Our target is ribosome hibernation promoting factor from Bacteroidota, a protein that helps bacteria keep idle ribosomes in an inactive state.

Here is the target sequence: MKVHTEAVQFKADSKLIDYVEKKVGKMEQYFDHIIEAQVYLKLENSGQVRDKIAEVRLSVPGDTIIVKETSKTFEASIDSAVDTLKRQLIKYKEKNDKVTR

And here is our starting antibody Fv: VH: DVQLQESGPSLVKPSQTLSLTCSVTGDSVTNIAMSWIRKFPGNRLEYMGYVLRSGLTDYNPSLKSRISITRDTSKNQYYLDLNSVTTEDTATYYCANQQLVYWGQGTLVTVSA VL: DIVLTQSPATLSVTPGNSVSLSCRASQSVEEFLHWYQQKSHESPRLLIKYASTLESGIPSRFSGSGSGTDFTLSINSVETEDFGMYFCQQDYGDVITFGGGTKLEIK

Co-folded model of the target and the binder:
């Protein structure tokens, strides 16, 4: 699936973008009909140590699954987001299988 | 329906490169994330790596210096290359989709002098 | 890597009896544990996905249970076609791993 990554109001280096695309792209392991992914990387301007926000939006048939996580690094936020996403994808697939089948 | 079929040599000499093909029918390789798995004598299964629909690859760390997974969209095929093989690489090799739901028939590769 | 330990290594059963196969993970895999059957000269066949969900086309005598680190595959009233190898597989961790297998054979 195609992964679109946007760093909001900062410039992300290519290593971070590659990390995001690999981690989010791996979500097809759990559901092969994910349409696309939109990823927003944001800095929370609060002075807190955990200020790296990752929001991941997976487009799936008939729905959009959205997860938002905040950590000390974007990589850790993405790791937390994909952990949540894989559980939500399985719930979506189970619900969708009962309706369509 | 998607069908997968492995092909390649059944005998490879030590230190050579093992090269296998997975032929896909019923769908395009651009629509399928694909995996390679092998089964050793004694029934141990090892996940080797994958290629995503985007073309991104990742490999089992135990193999990462020796393995390459590629595809050819015009031939609708996936490929496995494993460099510098030893007798411990003797196994049955399978291609499968990334979800490991549908598998090829498997091909036995023996590495022997 | 997450190590999956299957027990017993071999299980002998008379057709018609019921059996349970064990899979234990070295760390929690939540429900991301799947069961495969492999008969001689065949490819692995997915039986149970996500610990307890029966794959389409699989007979209802197969069932799965467990979460976290301890998982069980149950076969109610074993049929002669059920003999073969059974593997658990996890996809929770960064590296997919398989258990060492349980051979189900006729007693």
């Amino acid at each position: 699936m195609k992964v679109h990554t946007e760093a909001v109001q900062f410039k992300a280096d290519s290593k971070l973008i590659d990390y995001v695309e690999k981690k989010v792209g791996k979500m097809e392991q759990y559901f092969d009909h994910i349409i696309e992914a939109q990823v927003y990387l944001k800095l929370e301007n609060s002075g807190q140590v955990r200020d790296k926000i990752a929001e991941v939006r997976l487009s799936v048939p008939g729905d959009t699954i959205i997860v938002k996580e905040t950590s000390k690094t974007f990589e850790a936020s993405i790791d937390s987001a994909v952990d949540t996403l894989k559980r939500q994808l399985i719930k979506y697939k189970e619900k969708n299988d009962k309706v369509t089948r | 329906d998607v069908q997968l079929q492995e092909s390649g040599p059944s005998l490879v000499k030590p230190s050579q490169t093992l090269s296998l093909t997975c032929s896909v029918t019923g769908d395009s390789v651009t629509n399928i994330a694909m995996s390679w798995i092998r089964k050793f004598p004694g029934n141990r299964l090892e996940y080797m790596g994958y290629v995503l629909r985007s073309g991104l690859t990742d490999y089992n760390p135990s193999l990462k210096s020796r393995i390459s997974i590629t595809r050819d969209t015009s031939k609708n095929q996936y490929y496995l290359d494993l460099n510098s093989v030893t007798t411990e690489d003797t196994a049955t090799y399978y291609c499968a989709n990334q979800q490991l739901v549908y598998w090829g028939q498997g091909t036995l590769v023996t590495v022997s002098a | 890597d997450i190590v999956l330990t299957q027990s017993p290594a071999t299980l002998s059963v008379t057709p018609g009896n019921s059996v349970s196969l064990s899979c234990r993970a070295s760390q929690s895999v939540e429900e991301f544990l799947h069961w495969y059957q492999q008969k001689s000269h065949e490819s692995p066949r997915l039986l149970i996905k996500y610990a307890s969900t029966l794959e389409s086309g699989i007979p209802s005598r197969f069932s799965g249970s467990g979460s976290g680190t301890d998982f069980t595959l149950s076969i109610n009233s074993v049929e002669t076609e059920d003999f073969g190898m059974y593997f658990c597989q996890q996809d929770y961790g960064d590296v997919i791993t398989f258990g060492g297998g349980t051979k189900l054979e006729i007693k």

The site is mostly helical and rich in charge. One helix presents Lys22, Lys23, Lys26, Glu28, Gln29 and Tyr30, followed by a loop at Asp32 to Ile34. Another offers Lys86, Arg87 and Ile90.

Numbering is sequential along each chain. Binder residues are marked VH or VL, and the rest belong to the target. Every structure and outcome here comes from computation, with no laboratory measurement behind it. We compare each variant with the incumbent, the best design so far.

## Variant 1: VH 33 and 52

We begin with VH p.Ala33Phe and VH p.Leu52Thr, and predicted affinity turns out far lower. In the incumbent, VH Ala33 just brushes Glu28, while VH Leu52 rests against Gly25 and Glu28. The variant cannot be placed reliably. The ring may crowd the helix, or threonine may cover it poorly, but we cannot separate the two. Both are dropped.

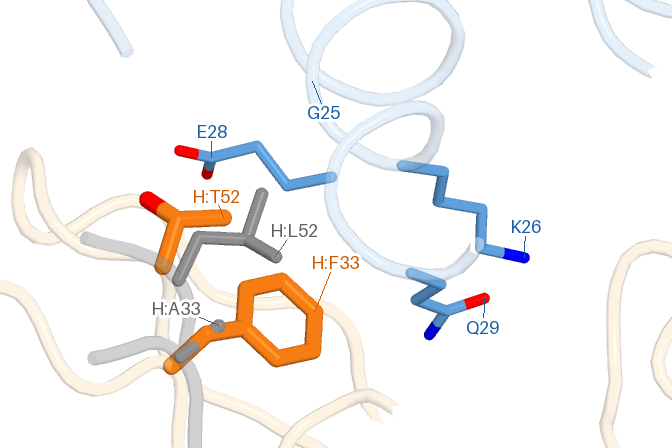
VH p.Ala33Phe and p.Leu52Thr, with old side chains gray, new ones orange, and target Gly25, Lys26, Glu28 and Gln29 blue. Only one of the repeated predictions is pictured each time, with dashes for its possible hydrogen bonds; the text goes by what most predictions agree on, which may be fewer bonds.

## Variant 2: VH 52 and VL 91

The variant with VH p.Leu52Met and VL p.Asp91Ser is predicted to engage the target about as strongly as the incumbent does. Methionine keeps Gly25 and trades Glu28 for Lys22. Serine retains the backbone hydrogen bond to Tyr30 but loses the one to Gln29. Elsewhere, VH Asp58 gains a salt bridge to Lys26 and some packing disappears. The changes seem to cancel, and we keep the starting design.

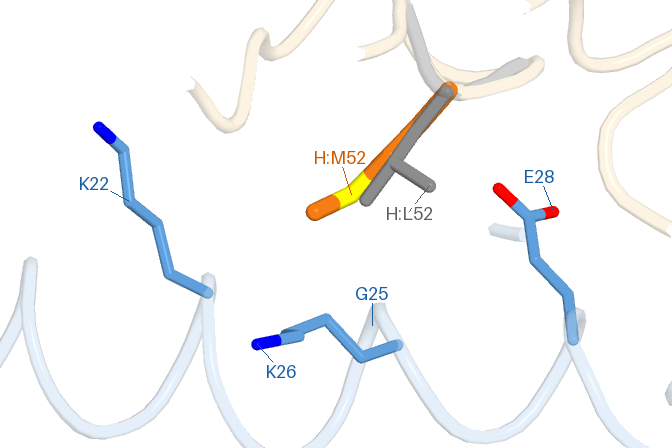
VH p.Leu52Met with target Lys22, Gly25, Lys26 and Glu28.

## Variant 3: VL 92

With VL p.Tyr92Gln, the binder is expected to grip the target far worse. This CDR-L3 tyrosine lies against Lys86 and makes a backbone hydrogen bond to it. Glutamine has the same backbone, yet no trustworthy complex emerges, so perhaps the ring helps shape the loop. Tyrosine stays.

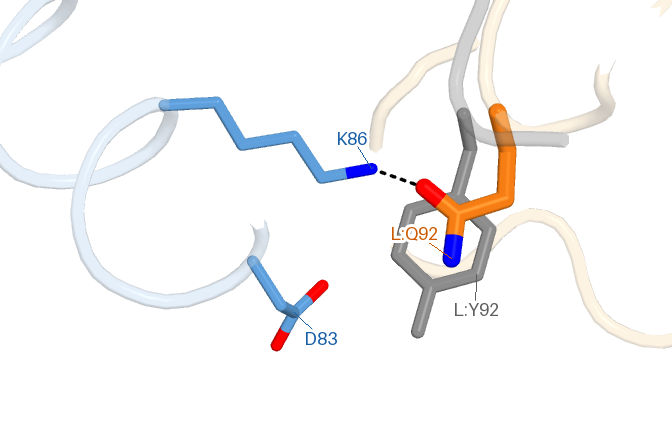
VL p.Tyr92Gln with target Asp83 and Lys86.

## Variant 4: VH 99 and VL 32

As a result of VH p.Gln99Phe and VL p.Phe32Tyr, computed affinity decreases sharply. VH Gln99 hydrogen-bonds to the Glu28 backbone, and VL Phe32 sits against Tyr30, Lys86 and Ile90. A phenylalanine side chain cannot hydrogen-bond, which might matter, but the variant's placement is uncertain and either mutation could be responsible. We keep neither.

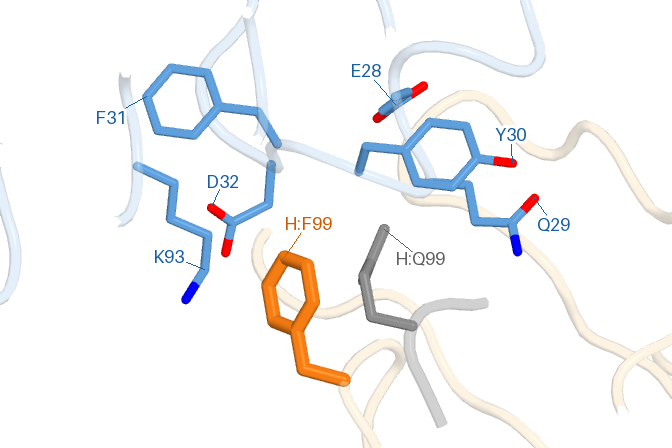
VH p.Gln99Phe with target Glu28 through Asp32, and Lys93.

## Variant 5: VL 96

Predicted affinity following VL p.Ile96Asp turns out higher. Isoleucine simply leans on Gln29, whereas aspartate hydrogen-bonds to it. VH Ala33 also settles against Glu28, although VL Asp91 loses its bond to Gln29 and VL Tyr92 its packing against Lys86. A polar partner probably suits the Gln29 amide better, and nearby Lys26 may welcome the negative charge. This becomes our incumbent.

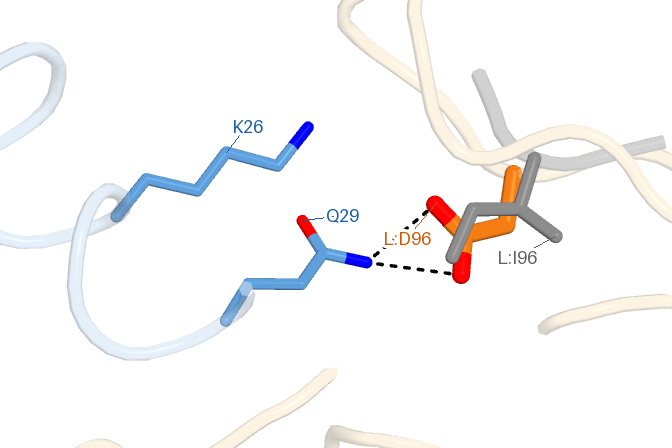
VL p.Ile96Asp with target Lys26 and Gln29.

## Variant 6: VH 98

The VH p.Gln98Asn variant is predicted to engage the target far less strongly than the incumbent. The CDR-H3 glutamine rests against Gln29, and with asparagine there is no dependable arrangement to inspect. The amide survives but sits one carbon closer to the backbone, which suggests that reach matters. We retain glutamine.

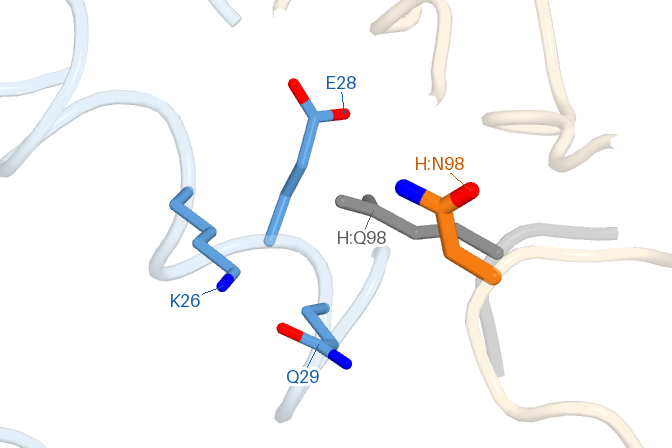
VH p.Gln98Asn with target Lys26, Glu28 and Gln29.

## Variant 7: VH 54 and 58

With VH p.Ser54Leu and VH p.Asp58Gln, the modelled grip is far worse. VH Ser54 only grazes Met1, while VH Asp58 lies against Lys22 and forms a salt bridge with it. The variant has no reliable structure. Losing that charge pair is a plausible cause, though the bulkier leucine may contribute, and both mutations are set aside.

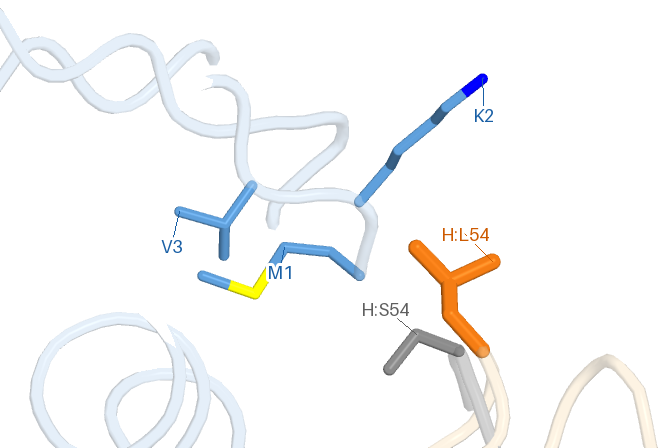
VH p.Ser54Leu, overlaid on the earlier design's pose, with target Met1, Lys2 and Val3.

## Variant 8: VH 56

After VH p.Leu56Phe, predicted affinity holds about level. Leucine touches Lys22, and the larger ring reaches Glu21 too. VH Leu52 also picks up Lys26, and VH Gln99 picks up Gln29. The added contacts bring no clear benefit, so the incumbent stands.

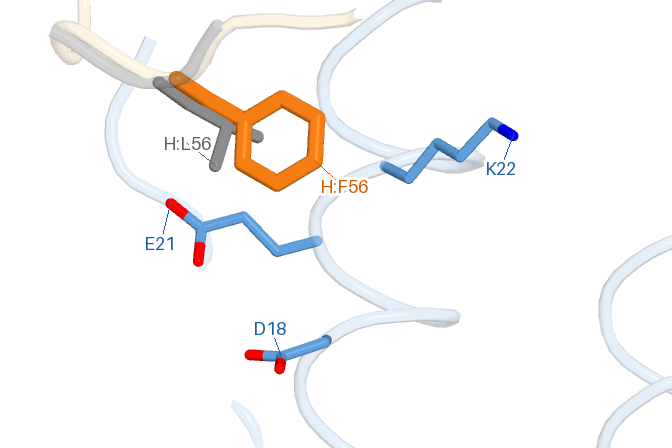
VH p.Leu56Phe with target Asp18, Glu21 and Lys22.

## Variant 9: VL 32 and 96

Following VL p.Phe32Tyr and VL p.Asp96Arg, computed affinity turns out far lower. The first adds a hydroxyl to the ring facing Tyr30, Lys86 and Ile90. The second replaces Gln29's hydrogen-bond partner with a long, positive side chain. Repulsion from Lys26 is a reasonable guess, but with paired mutations and no credible complex, it remains a guess. Neither goes forward.

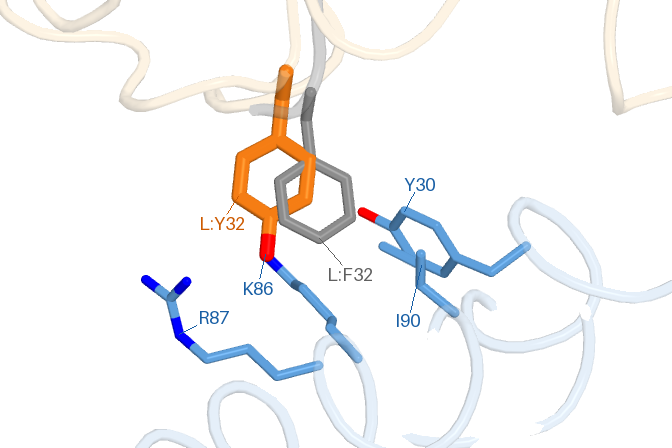
VL p.Phe32Tyr with target Tyr30, Lys86, Arg87 and Ile90.

## Variant 10: VL 91 and 92

The variant with VL p.Asp91Asn and VL p.Tyr92His is predicted to engage the target more strongly than the incumbent. The two positions keep their backbone hydrogen bonds, to Tyr30 and Lys86 respectively. Asparagine now nestles against Gln29, and histidine adds a hydrogen bond to Lys86. Unlike the earlier glutamine, histidine preserves an aromatic ring. Either mutation could supply the gain, and we carry both forward.

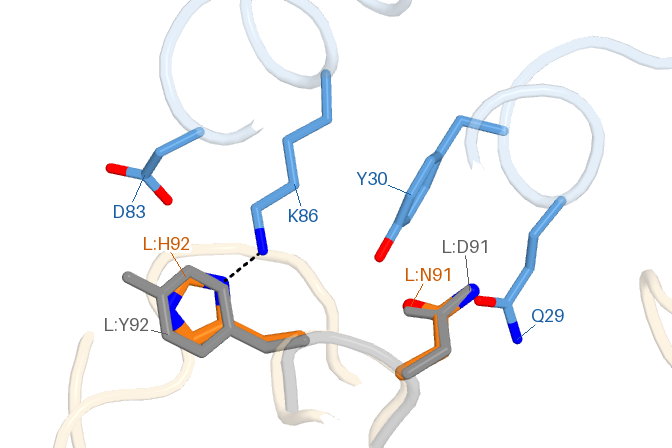
VL p.Asp91Asn and p.Tyr92His with target Gln29, Tyr30, Asp83 and Lys86.

## Variant 11: VH 56 again

With VH p.Leu56Phe on this new background, the expected grip is about the same. Leucine already touches both Glu21 and Lys22 here, and phenylalanine does likewise. Extra hydrophobic bulk apparently offers little beside these charged residues, so leucine remains.

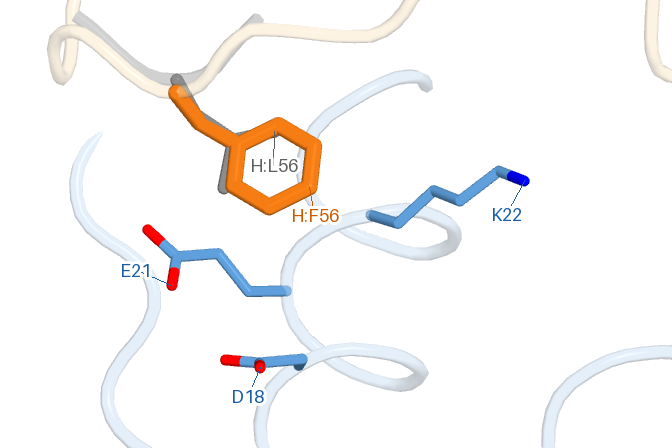
VH p.Leu56Phe beside target Asp18, Glu21 and Lys22.

## Variant 12: VH 98 and VL 92

As a result of VH p.Gln98Met and VL p.His92Tyr, predicted affinity increases. Methionine keeps the Gln29 contact and extends to Lys26. The restored tyrosine keeps the backbone bond to Lys86 but gives up histidine's extra one, and VH Ala33 eases off Glu28. Set beside the asparagine result, this suggests that VH 98 benefits from a long side chain that can lie along the lysine's hydrocarbon stem, although the pair prevents us from crediting methionine alone. Both enter the incumbent.

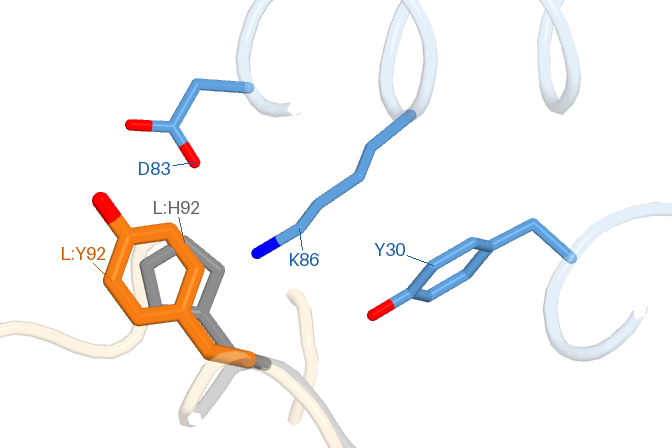
VL p.His92Tyr with target Tyr30, Asp83 and Lys86.

## Variant 13: VH 33 and 52 again

Modelled affinity following VH p.Ala33His and VH p.Leu52His turns out far lower. Polar rings replace the alanine beside Glu28 and the leucine covering Gly25 and Glu28, and no convincing complex results. As in the first variant, VH 33 grows while VH 52 becomes polar, so crowding and lost packing both remain possible. We discard the pair.

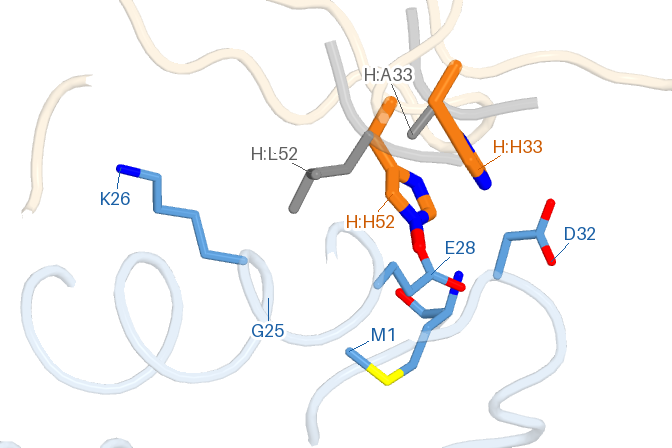
VH p.Ala33His and p.Leu52His with target Met1, Gly25, Lys26, Glu28 and Asp32.

## Variant 14: VH 53 and 99

The variant with VH p.Arg53Tyr and VH p.Gln99Glu is predicted to engage the target far less strongly. In the incumbent, VH Arg53 touches Met1, holds Glu28 through packing, a salt bridge and a backbone hydrogen bond, and bonds to the backbones of Asp32 and Ile34. VH Gln99 bonds to the Glu28 backbone. The new contacts are uncertain, but removing a positive charge and adding a negative one probably suits this acidic patch poorly. Neither is kept.

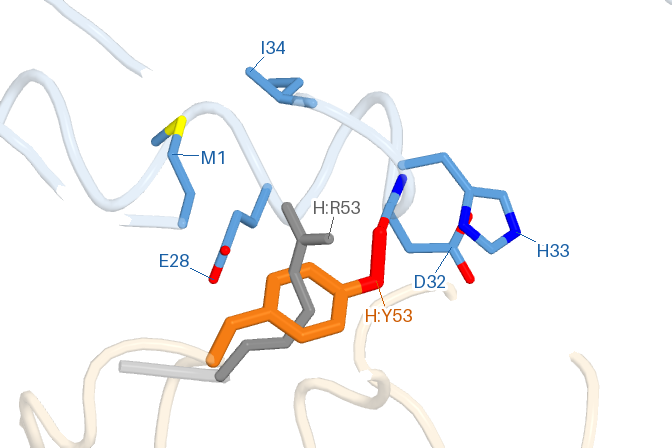
VH p.Arg53Tyr with target Met1, Glu28, Asp32, His33 and Ile34.

## Variant 15: VH 53 and VL 32

With VH p.Arg53Ile and VL p.Phe32Tyr, the predicted grip is far worse. Isoleucine only skims Met1 and Glu28, losing arginine's salt bridge and hydrogen bonds, and VH Leu52 slips off Glu28. Tyrosine preserves the ring's packing and adds a hydrogen bond to the Lys86 backbone, while neighbouring VL residues gain contacts with Tyr30, Arg87 and Ile90. The missing arginine seems to outweigh those additions, and the incumbent stays.

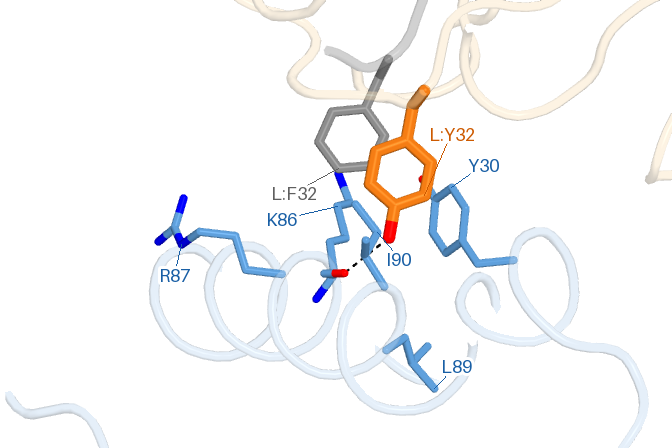
VL p.Phe32Tyr with target Tyr30, Lys86, Arg87, Leu89 and Ile90.

## What this target wants

Our best design is variant 12, predicted to bind far better than the start, with a confidently modelled interface. Its net mutations are VH p.Gln98Met, VL p.Asp91Asn and VL p.Ile96Asp.

Here is its sequence: VH: DVQLQESGPSLVKPSQTLSLTCSVTGDSVTNIAMSWIRKFPGNRLEYMGYVLRSGLTDYNPSLKSRISITRDTSKNQYYLDLNSVTTEDTATYYCANMQLVYWGQGTLVTVSA VL: DIVLTQSPATLSVTPGNSVSLSCRASQSVEEFLHWYQQKSHESPRLLIKYASTLESGIPSRFSGSGSGTDFTLSINSVETEDFGMYFCQQNYGDVDTFGGGTKLEIK

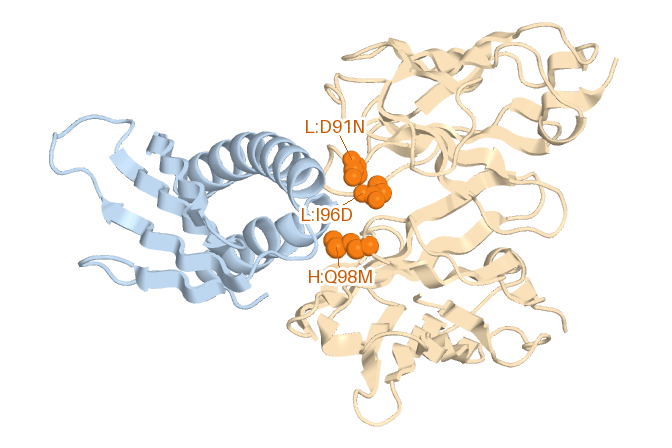
The whole final complex, with the target pale blue, the binder pale orange, and side chains that differ from the start as orange spheres.

Notice that all three new side chains meet Gln29. Around it, the predictions favor a short, acidic hydrogen-bond partner at VL 96, the one gain traced to a single mutation. On paired evidence, they also favor a long, flexible side chain at VH 98 and a neutral amide at VL 91.

Toward Glu28 and the adjoining loop, they favor keeping arginine at VH 53, glutamine at VH 99, a small residue at VH 33 and a nonpolar chain at VH 52. Toward Lys86 and Ile90, they favor rings: VL Phe32, VL Tyr50, and tyrosine or histidine at VL 92. Acids complete the modelled interface, with VH Asp58, VL Asp94 and VL Glu30 pairing with Lys22, Lys23 and Arg87, though the latter two acids and VL Tyr50 are never varied. VH 56 accepts leucine or phenylalanine alike.

The predictions argue most directly against shortening VH 98 to asparagine or putting glutamine at VL 92. From paired mutations, they also discourage replacing VH Arg53 or VH Gln99, enlarging VH 33, neutralizing VH Asp58 and making VL 96 positive. Tyrosine at VL 32 appears only in variants predicted to bind much worse, but always beside another suspect, so its own effect remains open.